Substitutions in a minibinder against a CheW-like protein

The target was a CheW-like domain-containing protein from the Solemya velum gill symbiont. Its site combined hydrophobic strand residues with neighboring helices and loops, several bearing acidic side chains.

Target sequence: MSSKDPVRTLVLPLQGATAVLPQAGIAEIVSFSETEAIERPQGEIEILGLIDWHQFSVPVIALESVVGRPFGEPGAKAKVAICNALDNSQQHPAIGIVLESVPRVLVVEDGRRLPAAQEKSEFALSSRHQGDLVWIPDMEKIGHSVNQQLALD

Starting binder, 67 residues in three helices: MEEKLKKRLKELEEMVKEGKVKEMLKEQLGRGIKAFRRAMKEKDFERAEKILEIMFGLVRLGAKLFN

This is the structural model for those sequences.
Amino acid sequence: MSSKDPVRTLVLPLQGATAVLPQAGIAEIVSFSETEAIERPQGEIEILGLIDWHQFSVPVIALESVVGRPFGEPGAKAKVAICNALDNSQQHPAIGIVLESVPRVLVVEDGRRLPAAQEKSEFALSSRHQGDLVWIPDMEKIGHSVNQQLALD
Amino acid sequence: MEEKLKKRLKELEEMVKEGKVKEMLKEQLGRGIKAFRRAMKEKDFERAEKILEIMFGLVRLGAKLFN
Repeated sequence: MSSKDPVRTLVLPLQGATAVLPQAGIAEIVSFSETEAIERPQGEIEILGLIDWHQFSVPVIALESVVGRPFGEPGAKAKVAICNALDNSQQHPAIGIVLESVPRVLVVEDGRRLPAAQEKSEFALSSRHQGDLVWIPDMEKIGHSVNQQLALD
Repeated sequence: MEEKLKKRLKELEEMVKEGKVKEMLKEQLGRGIKAFRRAMKEKDFERAEKILEIMFGLVRLGAKLFN
């Protein structure tokens, strides 16, 4: 299978923004109701709480905070995408992203290259898909930052 | 399984070398390759394979959405 083959991704609906990740990087979608709130440490990334997922304590974050969008109270349909980090050496190697609703599958096929969007973030790349702004989060960088924020308590 | 995973890593490395990959993605892939090699040293081939799947997904997505 070559680099030209279609890639399966999940479109992650945020409040007023959209993120995209390869499907392989998302282990499971669970209900936000499984999240236990914690006292929130100050930092660049808004951490909402923790989910006990298998043998891991998974921090749940609002990605909106790092793409310049406000985050309100999660709605009744809110989900969490459990995302695997590549580096498994951190205390919390998996990170959950709170979603406004159920993600959808998007198969990104080989075609015309799309330019990077002008919007900037330290933690994500911006692009456009069919004219719509999408974000590709750097889950390794996000995971490192989240682990640092939690270690400071 | 080990030889197959090593061959797939070489394929990934060639894709990265030949393509223009955004700086942020290059750094993430570098960390991913280190994580893969650690998993191989530990004989954790299931995790090594998962790491490769994620990295291939990122490279393919980057090639289709950026340049």

All structures and outcomes were computed predictions, with nothing measured in a laboratory. Each mutant was made from, and compared with, the best design so far, termed the incumbent.

1. The first mutant combined M to Q at position 55, R to V at 60 and L to Y at 61, all in helix 3. M55 had grazed target L86, R60 had contacted the target's N-terminal segment, and L61 had nestled among target V7, T9, V20, P22 and I136. Modeling suggested much looser binding, and the starting design was retained. No reliable complex emerged; tyrosine may have fitted the hydrophobic patch poorly, but its effect was not isolated.

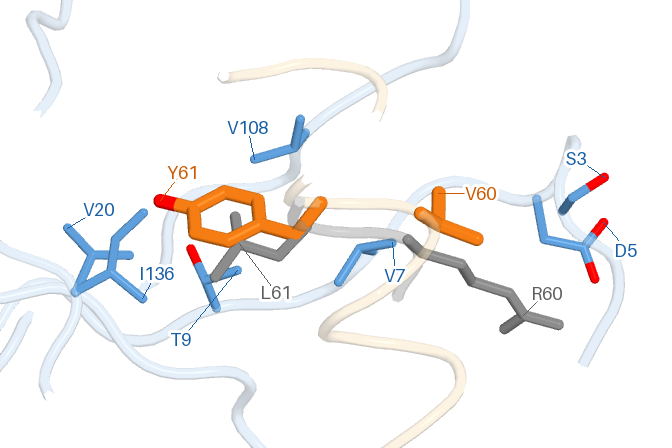
Positions 61 (L to Y) and 60 (R to V) near target V7, T9, V20 and I136, with old side chains gray, new ones orange and target residues blue. Throughout, dashed lines are the polar contacts of just the one model drawn; the text counts only contacts that most of the models share.

2. This mutant carried E to K at position 11 (helix 1), I to L at 51 (helix 3) and G to S at 62 (C-terminal loop). Only I51 had reached the target, brushing L86. Together they were predicted to favor binding and were carried forward. L51 packed against target L86 and K11 grazed target M1, while S62 made no lasting contact. Better hydrophobic packing was plausible, although binder R60 also gained a salt bridge to target D5.

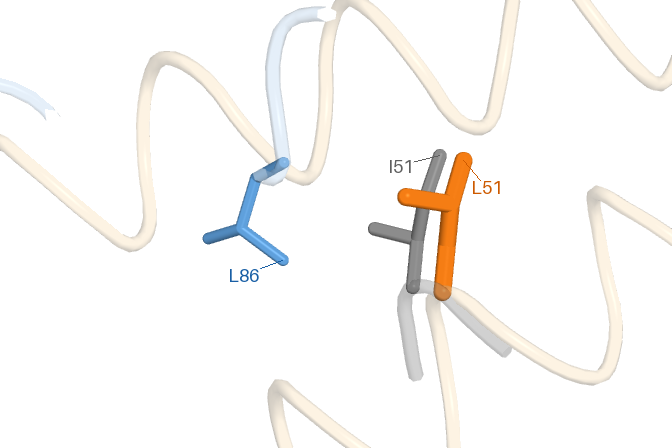
I to L at position 51, beside target L86.

3. F to Y at position 56 added a hydroxyl to a helix 3 ring that rested on target M1. Given this substitution, the binder was expected to bind worse, and it was dropped. Y56 still met M1, but binder M15 and A63 lost target S2 and S3, suggesting disturbed packing against the target's N-terminus.

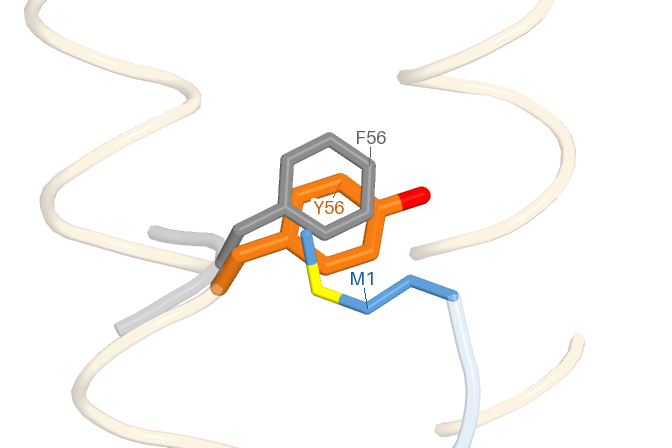
F to Y at position 56, beside target M1.

4. Next came F to M at position 66, a loop residue that lay against target P115 and shared a backbone hydrogen bond with target L114. Predicted affinity rose, making this the incumbent. M66 kept both interactions and added packing against target R113 and L114, perhaps because a flexible side chain followed that loop better than a rigid ring.

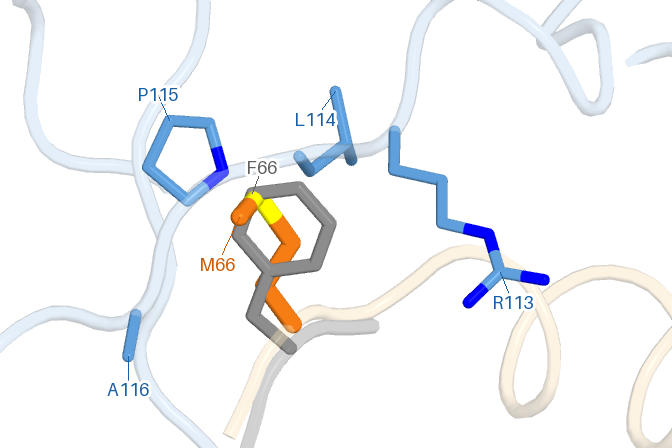
F to M at position 66, with target R113 through A116.

5. Helix 2 received Q to H at position 28 and R to N at 31. Both original residues had touched target E140, and Q28 also D138. The pair was predicted to be detrimental and was discarded. H28 hydrogen-bonded to target D138, but N31 left E140 and only grazed target D87. Losing a long, positive side chain near these acids may have outweighed the new bond.

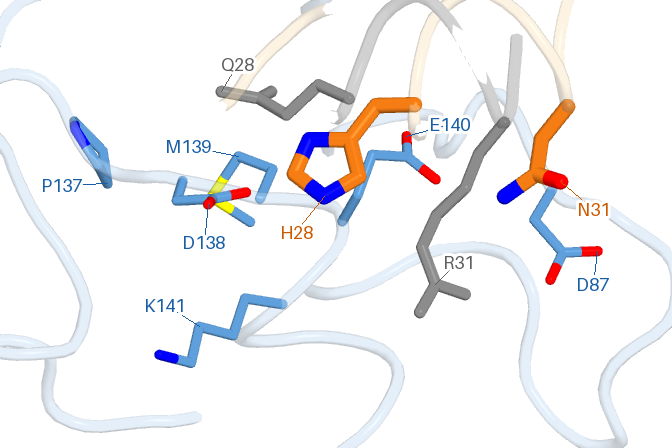
Q to H at position 28 and R to N at 31, with target D87, D138 and E140.

6. R to N at position 31 and G to P at 32, in helix 2, accompanied K to M at loop position 64. R31 had contacted target E140, G32 had skimmed target L86, and K64 had engaged target S3, D5, V7, V108 through D110, and L114. The modeled complex suggested far weaker binding, and the incumbent stood. N31 retained E140 and P32 met L86, while M64 kept only V108 and L114. Proline may have strained the helix, and methionine lacked lysine's hydrogen-bonding amine.

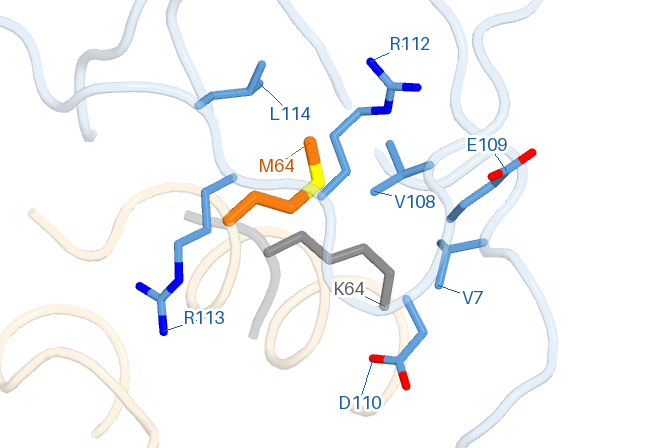
K to M at position 64, with target V7, V108, E109, D110 and L114.

7. K to S at position 22 shortened a loop residue that leaned on target L125. Applied to the incumbent, it strongly disfavored predicted binding and was not kept. S22 scarcely reached L125, and binder M55, F56 and R60 lost packing on target L86, M1 and D5, respectively. In this background, the long lysine may have helped seat the binder.

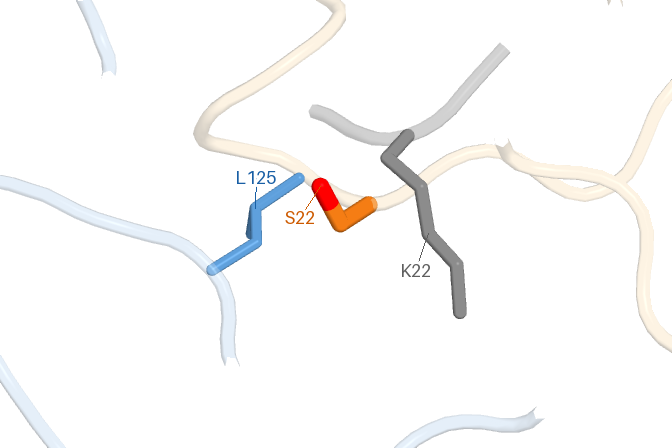
K to S at position 22, beside target L125.

8. G to Y at position 19 placed a ring in the loop after helix 1, where glycine had made no persistent contact. The mutant was expected to bind worse and was set aside. Y19 reached target S3, but binder L25 and R31 lost target L125 and E140. The loop may have depended on glycine's flexibility.

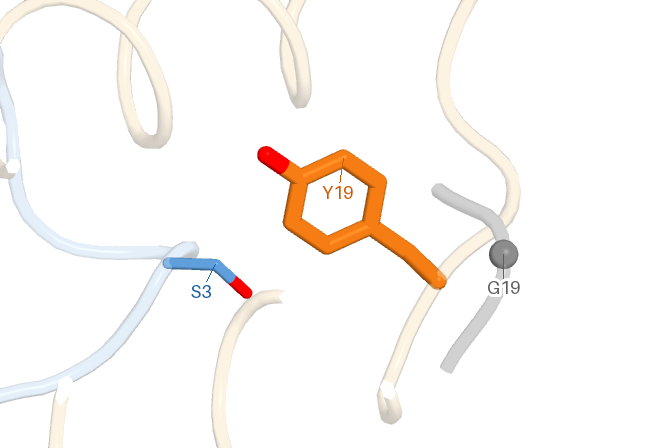
G to Y at position 19, beside target S3.

9. This mutant joined G to M at position 57 and R to I at 60, in helix 3, with K to E at 64. G57 had lain near target V7 and P22, R60 had formed a salt bridge with target D5, and K64's partners had included target D5, E109 and D110. Computed affinity fell sharply, leaving the incumbent in place. No dependable arrangement was found; crowding at 57 and charge repulsion from the acidic loops were possible causes.

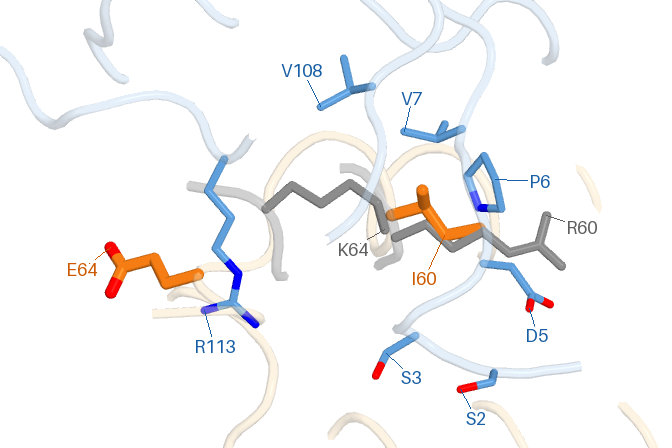
K to E at position 64 and R to I at 60, overlaid on the incumbent's pose near target D5, V7 and V108.

10. K to S at position 22 was paired with R to K at 31, replacing residues that touched target L125 and E140, respectively. The pair was predicted to be beneficial and became the incumbent. S22 only brushed L125, K31 kept E140, and the binder shifted. Binder M24 gained target E122, V59 bonded through its backbone to target R113, and R60 lost its salt bridge but bonded to the target S3 backbone. Only K31 distinguished this mutant from mutant 7, so it made the difference alongside S22, possibly by enabling the new placement.

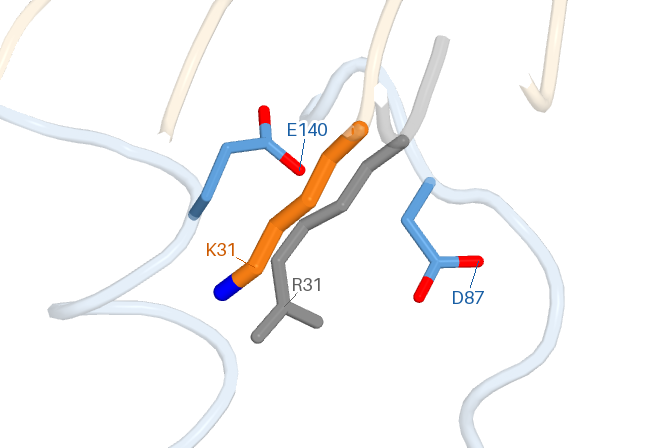
R to K at position 31, with target D87 and E140.

11. E to D at position 53, in helix 3, accompanied K to R at 64. E53 had skimmed target M1 and A24, and K64 now rested on target R113. Modeling indicated much looser binding, and neither was adopted. D53 grazed only A24, while R64 reached target V108 through D110 and L114. The binder moved and lost packing on target E122 and L125, suggesting that side-chain shape mattered even with charge conserved.

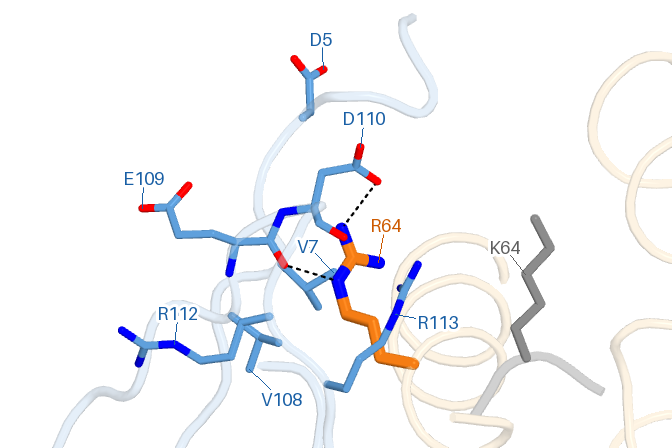
K to R at position 64, with the old binder overlaid on the new pose near target V108, E109, D110 and R113.

12. L to P at position 61 altered the end of helix 3, where leucine sat among target T9, V20, L21, P22 and I136 and bonded through its backbone to target S127. It heavily disfavored predicted binding and was rejected. No credible complex remained, probably because proline both underfilled the hydrophobic pocket and distorted the helix.

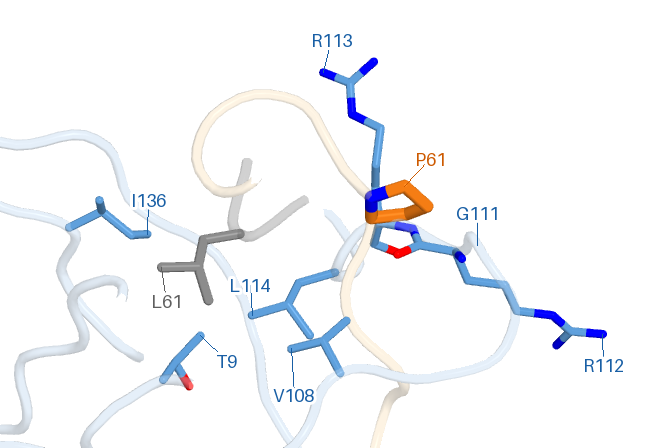
L to P at position 61, overlaid on the incumbent's pose near target T9, L114 and I136.

13. K to A at position 64 trimmed the loop side chain lying against target R113. The mutant was expected to bind about as well, and lysine stayed. A64 still touched R113, implying that the amine contributed little in this arrangement.

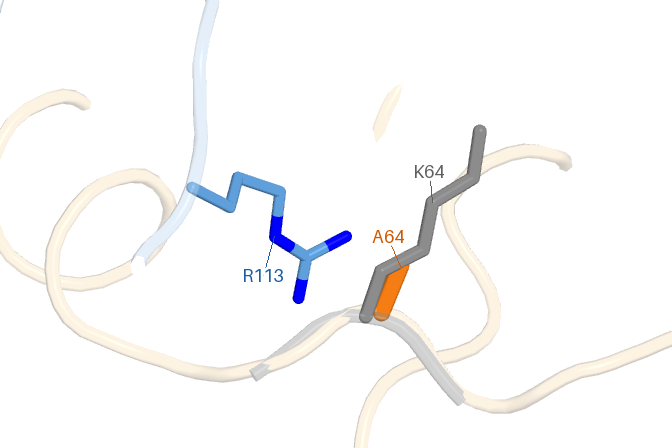
K to A at position 64, beside target R113.

14. K to N at position 31 and K to Y at 64 replaced lysines contacting target E140 and R113, respectively. Predicted affinity was lowered, so both lysines remained. N31 kept E140 and Y64 spread over target R113 through P115, but binder M24, L25 and V59 lost interactions. Either lost charge near E140 or added bulk at 64 could have been responsible.

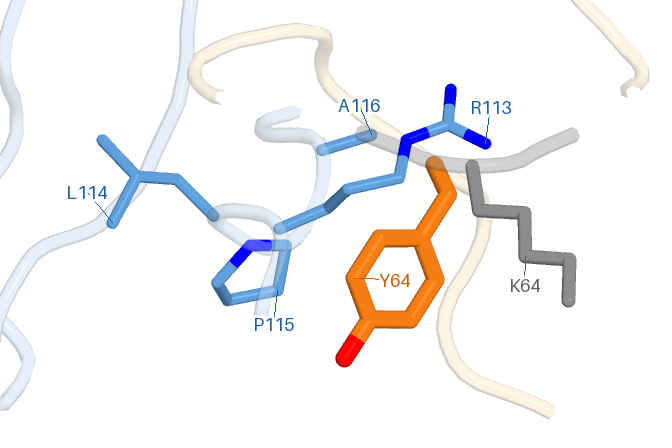
K to Y at position 64, with target R113 through A116.

15. K to R at position 31 restored the original residue beside target E140, while L to K at 61 changed the residue enclosed by target V20, P22 and I136. The combination was predicted to be highly detrimental and was discarded. The binder had no reliable placement. Burying a charge at 61 was the likelier cause, although R31 with S22 had also fared badly in mutant 7.

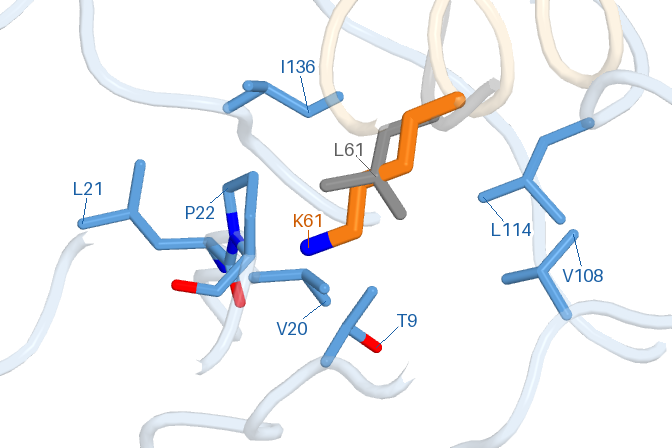
L to K at position 61, overlaid on the incumbent's pose near target V20, L21, P22 and I136.

16. K to E at position 6, in helix 1, came with two loop substitutions, K to G at 20 and S to E at 62. K6 had lacked a stable contact, whereas K20 and S62 had hydrogen-bonded to target R113. The modeled complex suggested looser binding, and the incumbent held. The binder shifted, with E6 and G20 making no lasting contact and E62 only grazing target L125. Losing the bonds to R113 probably contributed.

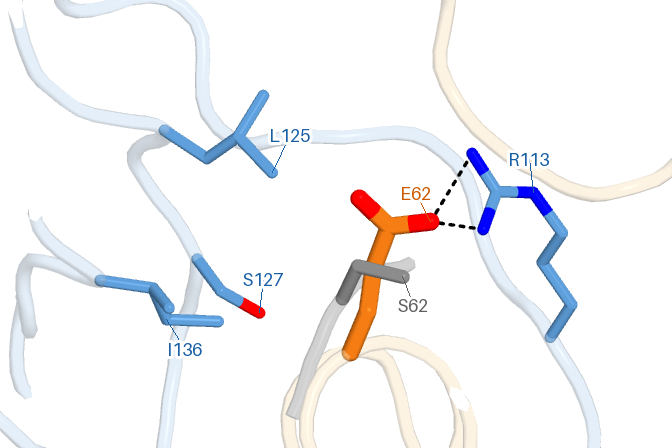
S to E at position 62, with target R113, L125, S127 and I136.

17. Helix 3 received K to F at position 50 and R to L at 60. K50 had brushed target A24, while R60 had hydrogen-bonded to the target backbone at S3, D5, V108, E109, R112 and L114. The pair disfavored computed binding and was dropped. In a shifted complex, F50 met target N84 and L60 lay against target M1, S3 and V7. This packing apparently did not replace arginine's hydrogen bonds.

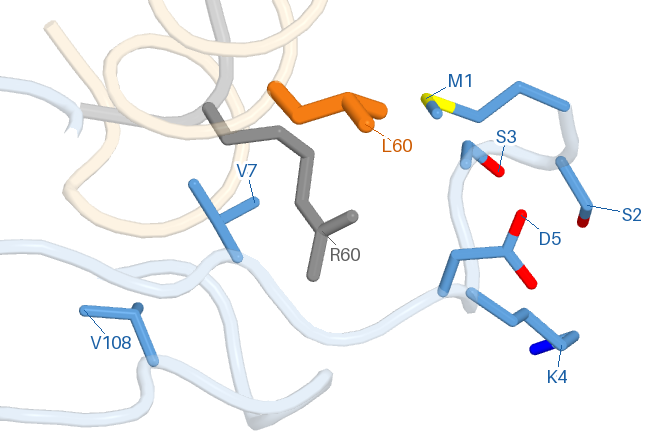
R to L at position 60, with target M1, S3, D5 and V7.

18. R to F at position 47, L to P at 58 and L to F at 61 all fell in helix 3. R47 had hydrogen-bonded to target L86 and N88, L58 had covered target P22, and L61 had filled the adjacent pocket. The set was predicted to be severely detrimental and was not kept. No trustworthy complex formed, so helix disruption, pocket crowding and lost hydrogen bonds could not be told apart.

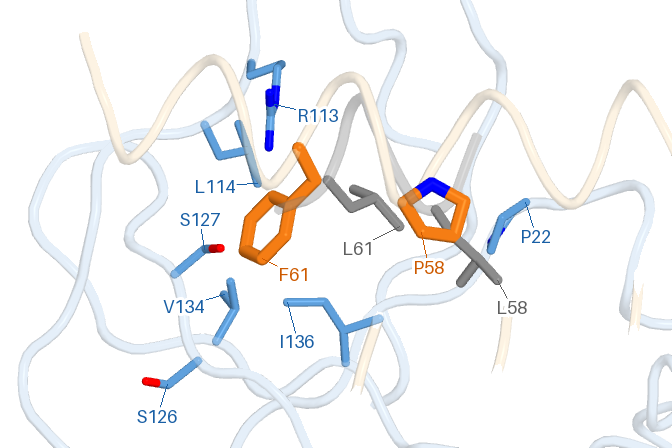
L to F at position 61 and L to P at 58, overlaid on the incumbent's pose near target P22, S127 and I136.

The best design was mutant 10, predicted to bind far better than the start. It carried K11, L51 and S62 from mutant 2, M66 from mutant 4, and its own S22 and K31.

Final sequence: MEEKLKKRLKKLEEMVKEGKVSEMLKEQLGKGIKAFRRAMKEKDFERAEKLLEIMFGLVRLSAKLMN

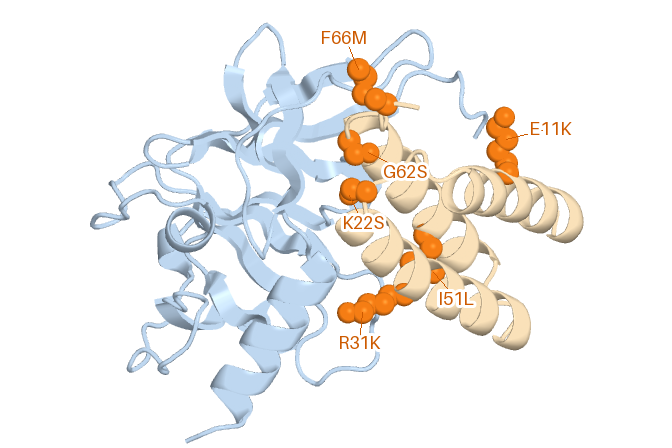
The final complex, with the target pale blue, the binder pale orange and side chains differing from the start as orange spheres.

Overall, the predictions favored an aliphatic face on binder helix 3: L61 in the pocket formed by target V20, L21, P22 and I136, L58 on target P22, and L51, I54 and M55 around target L86. Arginines at binder positions 47 and 60 flanked this face with hydrogen bonds to the target backbone, while a small polar S62 and nearby backbone held target R113. On helix 2, the preferred design set hydrophobic M24 and L25 against target L125, and polar Q28 and positive K31 against target E140. Binder S22 was favored only with K31, and position 64 then tolerated alanine.

The predictions argued against proline in the contacting helices, charged or aromatic residues at 61, hydrophobic replacements at 60 and asparagine at 31, although most of that evidence came from combined substitutions. Tyrosine at 19 or 56 was disfavored on its own, and new local contacts often failed to compensate for those lost elsewhere.